Single edits to a nanobody against a bacterial phosphoesterase

Target sequence: MRIGVISDTHLPGYSNRLKKIVERYFSDVDLILHAGDLVDLGVLEVFGERPVKAVCGNMDPLSVRRVLPDRLILEIKGFRLGIMHGWGSGANLEEKLYSVLGPVDCLIYGHTHFPVNRKKEGVLFFNPGSALEKRYAPVNTVGILEIGEAITGNILKIEIEKEP

Starting nanobody (VHH) sequence: QVQLQESGGGSVQPGGSLTLSCAASGYPFKHLAMGWFRQAPGKENEGVAAINSSGGRTTYADSVKGRFTISRDNAKDTVYLRMNSLKPEDTAIYYCASALTINLRPEYYDYWGQGTQVTVSS

The predicted pose of the binder on its target:
Amino acid sequence: MRIGVISDTHLPGYSNRLKKIVERYFSDVDLILHAGDLVDLGVLEVFGERPVKAVCGNMDPLSVRRVLPDRLILEIKGFRLGIMHGWGSGANLEEKLYSVLGPVDCLIYGHTHFPVNRKKEGVLFFNPGSALEKRYAPVNTVGILEIGEAITGNILKIEIEKEP
Amino acid sequence: QVQLQESGGGSVQPGGSLTLSCAASGYPFKHLAMGWFRQAPGKENEGVAAINSSGGRTTYADSVKGRFTISRDNAKDTVYLRMNSLKPEDTAIYYCASALTINLRPEYYDYWGQGTQVTVSS
Repeated sequence: MRIGVISDTHLPGYSNRLKKIVERYFSDVDLILHAGDLVDLGVLEVFGERPVKAVCGNMDPLSVRRVLPDRLILEIKGFRLGIMHGWGSGANLEEKLYSVLGPVDCLIYGHTHFPVNRKKEGVLFFNPGSALEKRYAPVNTVGILEIGEAITGNILKIEIEKEP
Repeated sequence: QVQLQESGGGSVQPGGSLTLSCAASGYPFKHLAMGWFRQAPGKENEGVAAINSSGGRTTYADSVKGRFTISRDNAKDTVYLRMNSLKPEDTAIYYCASALTINLRPEYYDYWGQGTQVTVSS
């Protein structure tokens, strides 16, 4: 099973650029996970008929927070995936998130805009980075999770030409 | 949070018609896909029909195509299921649910109503 993972899109609505990113990098995924900071639910229209699960982030307004939970636990092929955006300065963020989500095989988060794909003490920590944010992200990225006999992650650098 | 309330269920004879309604409250209905699902006694929950946020795209289970029509009114925050040519096998509790994108897979729906009973018997 392939899962597209995206975070920190920070868009006021529909975006042709995000649609191109989804079509190029998520064309063959079974599920999309959005780890928060959408800013507007209208952005979700770019995903088309691909199943989407999402959490809210710290920059999401009340209109988003009324619809999206602040955390999710998904059970996929016998694995537990925990999803939460994150908060604060980023110091010890993975430990803070683990204490909130509890035991998981994969912990998915956003907030920092830095991609993370690393295993620690049997847990895969996965942050797709920011797909579109220019000011605070070193590069724009998305993530792919592959779930089979194990969970593996891959961070993809976005190489779509930026619009003026 | 989104709250969903179904209405319009009841008993009908085979060949009859019913229209179910699902009123949403507590938020931005116009940005959500909506679906109708049903569960007969002892069976798993199955997708019946779904409609995207704008209403421009719909999908149906094969067992109901041509008989059921899903629609929505975003000004009233309401989704409908018009059921014609009802059969005994349509007997179930019908649920409305919301998701971020259109599909007939109950595991991808986030918020659920309490259900309304539809009974088709002679």

The site on the phosphoesterase spans helix, strand and loop. The nanobody's CDR1 lies against target L41 and V67, while CDR3 covers hydrophobic residues including L31, L44, P51 and V52 and meets the charged E49 and K53. Numbering is sequential along each chain, not an antibody scheme. All structures and binding outcomes here are predicted; none is measured. Each variant makes one edit to the working design, the best nanobody so far.

Variant 1. The edit is D to Y at position 110 in CDR3, where the aspartate forms a salt bridge with target K53. The variant scores far below the working design and is dropped. It cannot be placed reliably on the target. Losing the charge pair and adding a bulky ring may both contribute.

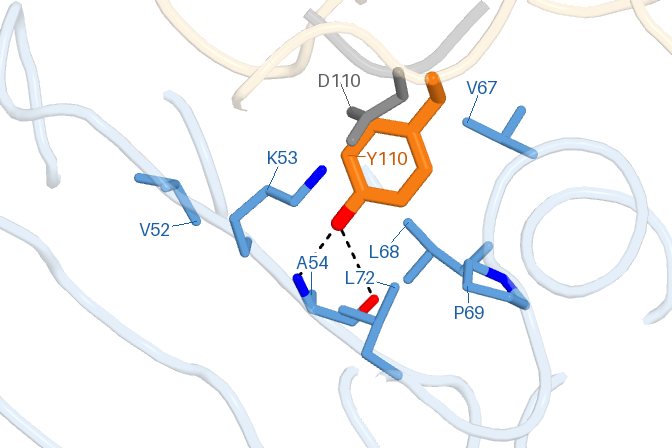
D to Y at position 110 near target K53, with the old side chain in gray, the new one in orange and target residues in blue. Each close-up shows one of several predicted models, with close polar atoms joined by dashes; some don't hold up in repeat predictions, and the text doesn't count them.

Variant 2. Y to L at position 108 replaces a CDR3 ring that rests on target L31 and P51. Predicted binding is much worse, so the tyrosine stays. No dependable bound model emerges, which suggests that a smaller, branched hydrophobe cannot substitute for the broad ring.

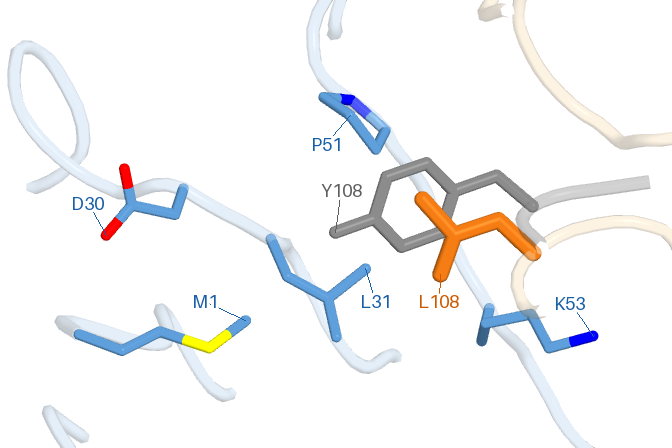
Y to L at position 108, with target M1, L31, P51 and K53.

Variant 3. I to F at position 102 alters a CDR3 residue lying against target E49. This variant scores higher and becomes the working design. The phenylalanine touches both G48 and E49. In CDR2, N52 gains a hydrogen bond to target E45 and T59 comes against E49, so the benefit may lie in how the neighboring loop settles.

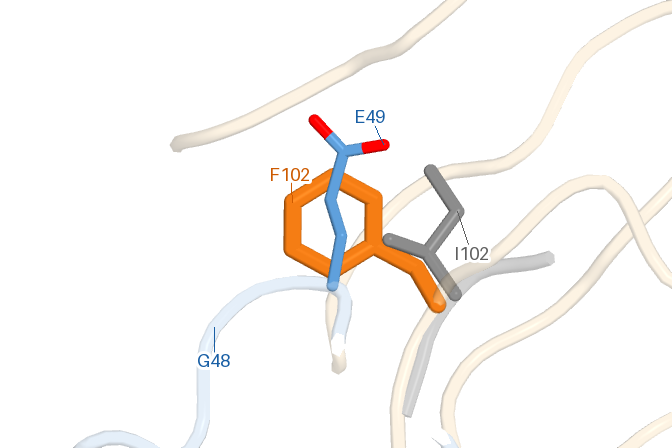
I to F at position 102, beside target G48 and E49.

Variant 4. The edit is T to V at position 101 in CDR3. The threonine touches target V52 and, in the starting model, hydrogen-bonds to the backbone of R50 and V52. The variant scores level with the working design and is not kept. Valine contacts E49 and V52, while nanobody Y108 gains target M1 and F102 loses G48. Nonpolar contact may offset the missing hydroxyl.

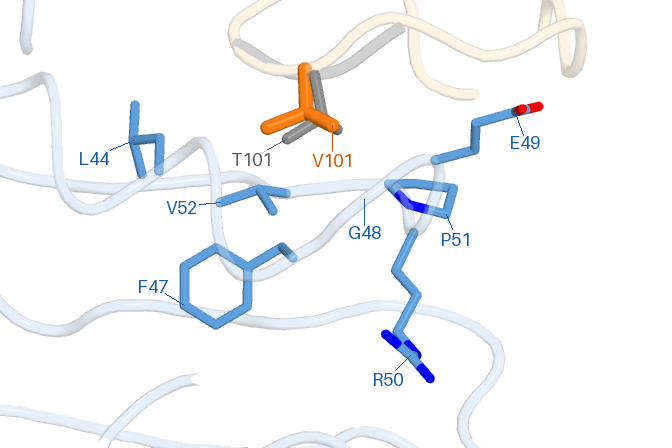
T to V at position 101, with target E49, R50 and V52.

Variant 5. N to R at position 103 lengthens a CDR3 side chain that only grazes target E49 and P51. The variant is predicted to bind far worse and is discarded. Its placement is uncertain, so the contacts offer no explanation. A nearby glutamate is evidently not enough to make arginine suitable.

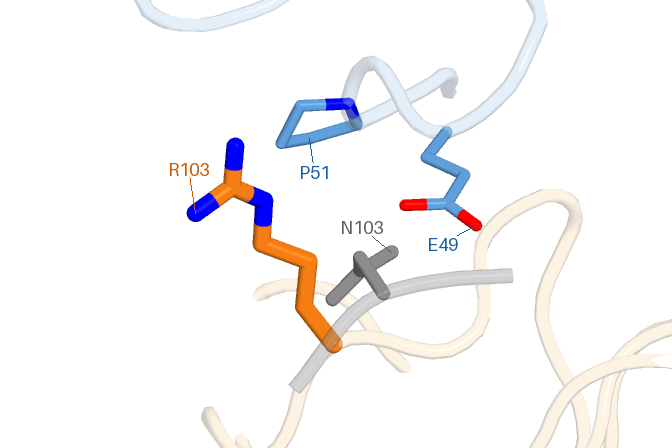
N to R at position 103, near target E49 and P51.

Variant 6. D to S at position 110 exchanges the salt-bridge partner of target K53 for a small, neutral residue. It scores below the working design, which keeps the aspartate. Serine hardly reaches K53. Since both small and large neutral replacements lose ground, the negative charge probably matters.

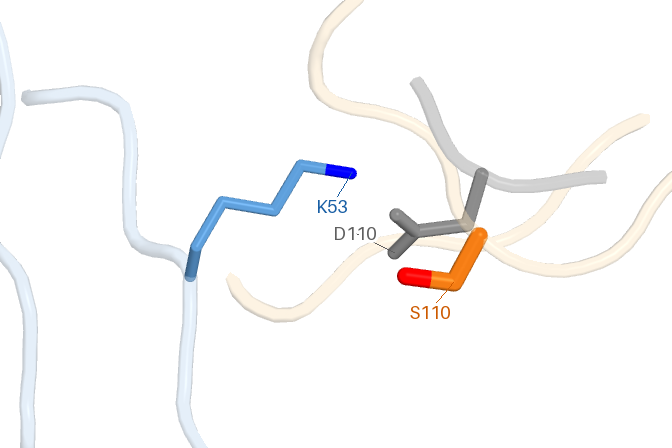
D to S at position 110, beside target K53.

Variant 7. T to N at position 59 changes a CDR2 residue that lies against target E49 and hydrogen-bonds to it. Predicted binding is worse, and the threonine remains. Asparagine preserves both interactions. Nanobody F102 loses target G48, but that also happens without cost in variant 4, so the contacts leave the decline unexplained.

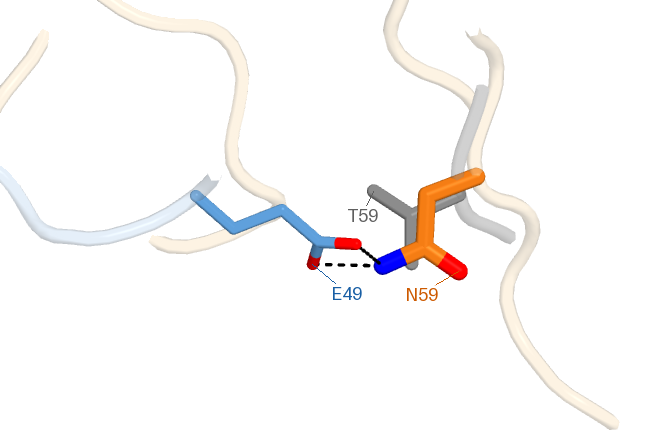
T to N at position 59, beside target E49.

Variant 8. L to W at position 32 enlarges a CDR1 residue that, in the working design, only brushes target V67. The variant is predicted to bind better and is carried forward. Tryptophan sits against V67, although nanobody Y27 loses that valine and L100 loses target V52. The large ring probably covers this hydrophobic helix residue more fully.

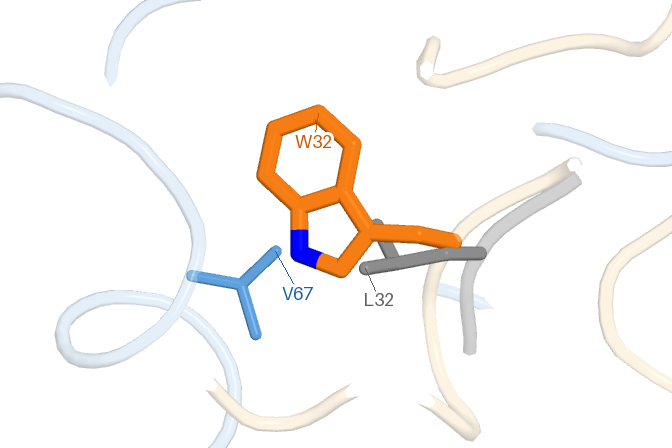
L to W at position 32, beside target V67.

Variant 9. Y to L at position 108 is tried on the updated design, where the tyrosine contacts target M1, L31 and P51 and its backbone hydrogen-bonds to K53. The variant scores far lower and is dropped. Again no reliable complex results. Leucine retains the backbone atoms, so the loss of the ring is the likely cause.

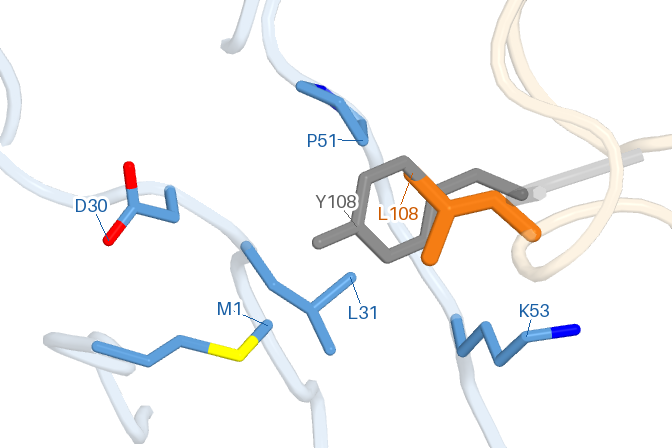
Y to L at position 108, among target M1, L31, P51 and K53.

Variant 10. H to F at position 31 replaces a CDR1 ring lying on target L41 and V67. Predicted binding is about unchanged, and the histidine stays. Phenylalanine touches the same two residues, suggesting that ring shape counts for more than polarity here.

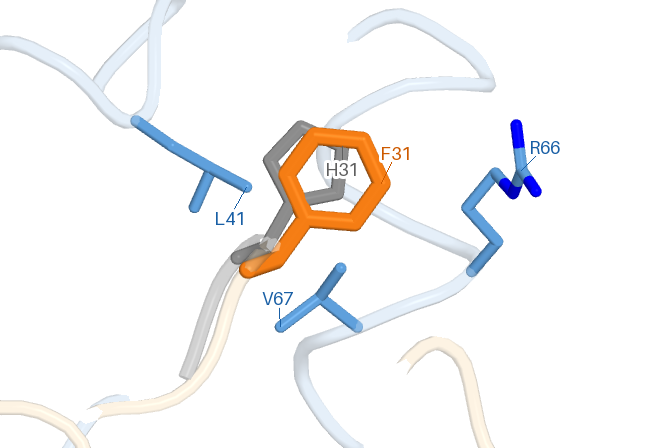
H to F at position 31, with target L41, R66 and V67.

Variant 11. The edit is N to F at position 103, where the asparagine makes only marginal contact with target E49 and P51. The variant scores above the working design and replaces it. Phenylalanine rests on P51. Aromatic faces pair well with proline rings, which plausibly accounts for the gain.

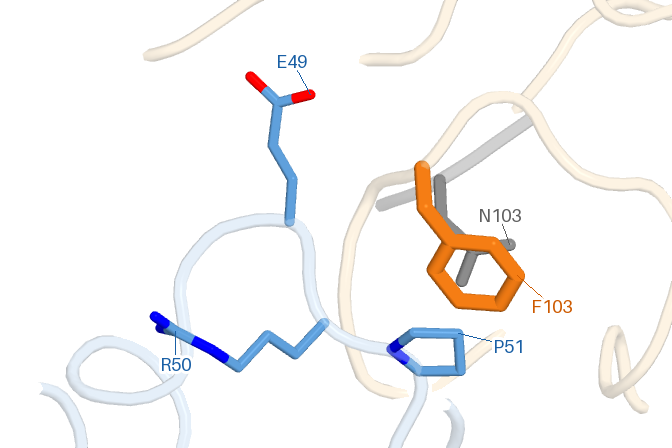
N to F at position 103, with target E49, R50 and P51.

Variant 12. F to V at position 103 substitutes a short, branched side chain for the ring on target P51. It is predicted to bind much worse and is set aside. The model gives no trustworthy placement, so hydrophobicity alone seems insufficient. Because the original asparagine is tolerated, valine's branching may also disturb the loop.

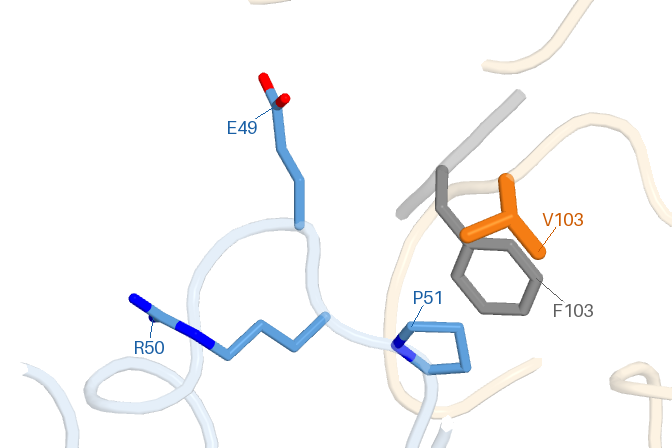
F to V at position 103, with target E49, R50 and P51.

Variant 13. N to L at position 52 replaces the CDR2 amide that hydrogen-bonds to target E45. The variant scores lower, so the asparagine is retained. Leucine still touches E45, and nanobody D110 adds contact with target K53. A nonpolar group beside the carboxylate probably makes a poor substitute for a hydrogen-bond donor.

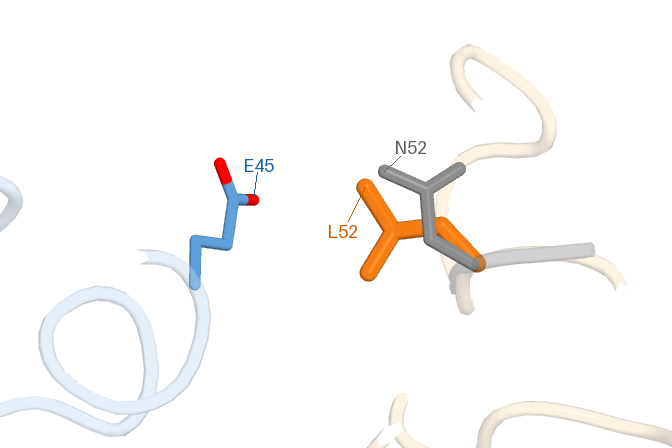
N to L at position 52, beside target E45.

Variant 14. W to Y at position 32 changes the ring resting on target V67. The two designs score about equally, and tryptophan is kept. Tyrosine holds the contact and adds a hydrogen bond to the V67 backbone, which may compensate for its smaller surface.

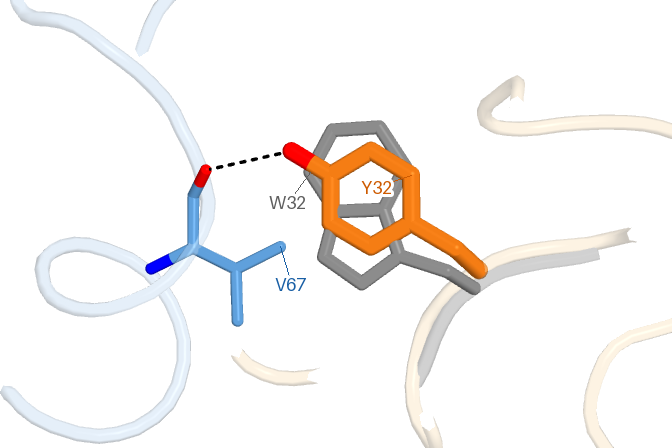
W to Y at position 32, beside target V67.

Variant 15. F to N at position 102 puts a small amide in place of the ring on target E49. Predicted binding is similar, and the edit is not adopted. Asparagine only skims G48 and E49. Nanobody R57 now touches G48 and hydrogen-bonds to its backbone, L100 regains target V52, and T59 loses its hydrogen bond to E49. These shifts may balance out, so a ring appears optional here.

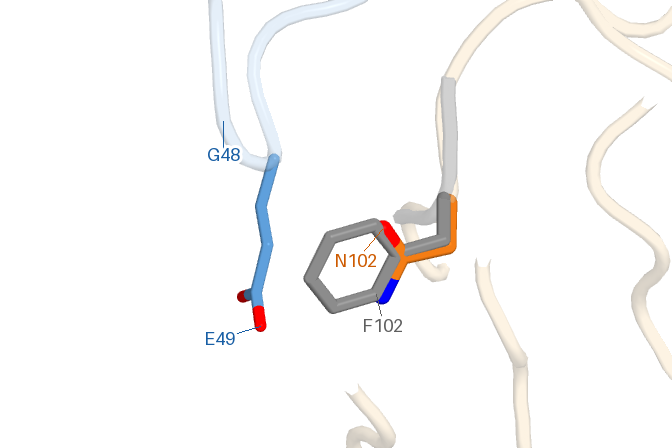
F to N at position 102, near target G48 and E49.

Variant 16. F to Y at position 102 adds a hydroxyl to the ring against target E49. The variant scores on a par with the working design, which stands. Tyrosine contacts G48 and E49, and the hydroxyl brings no apparent advantage.

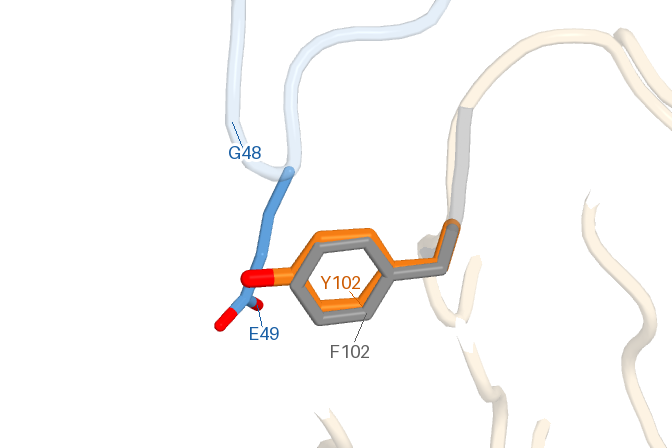
F to Y at position 102, near target G48 and E49.

The best design carries three edits: I to F at position 102, L to W at position 32 and N to F at position 103. It scores far above the starting nanobody, and its interface is predicted with confidence.

Final sequence: QVQLQESGGGSVQPGGSLTLSCAASGYPFKHWAMGWFRQAPGKENEGVAAINSSGGRTTYADSVKGRFTISRDNAKDTVYLRMNSLKPEDTAIYYCASALTFFLRPEYYDYWGQGTQVTVSS

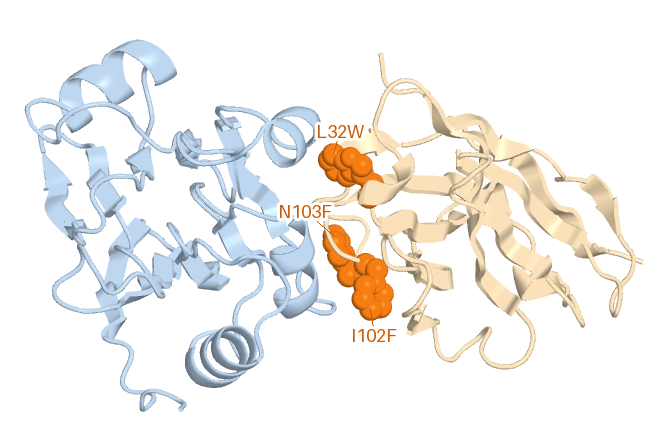
The whole final complex, with the target in pale blue, the nanobody in pale orange and side chains that differ from the start as orange spheres.

The predictions favor aromatic rings over this target's hydrophobic residues: tyrosine at nanobody position 108 across M1, L31 and P51, phenylalanine at 103 on P51, and tryptophan or tyrosine at 32 on V67. They also favor polar partners for its charges, with nanobody D110 facing K53, N52 facing E45 and T59 facing E49.

Other nanobody positions allow more choice. Histidine and phenylalanine score alike at 31, as do threonine and valine at 101. At 102, phenylalanine scores above isoleucine, and tyrosine and asparagine match it. Nanobody P28, R57, L100 and R105 also contact the target in the final model but are untested.

The edits most strongly disfavored are leucine at 108, arginine or valine at 103 and tyrosine at 110. Serine at 110, leucine at 52 and asparagine at 59 carry smaller predicted costs and are also best avoided.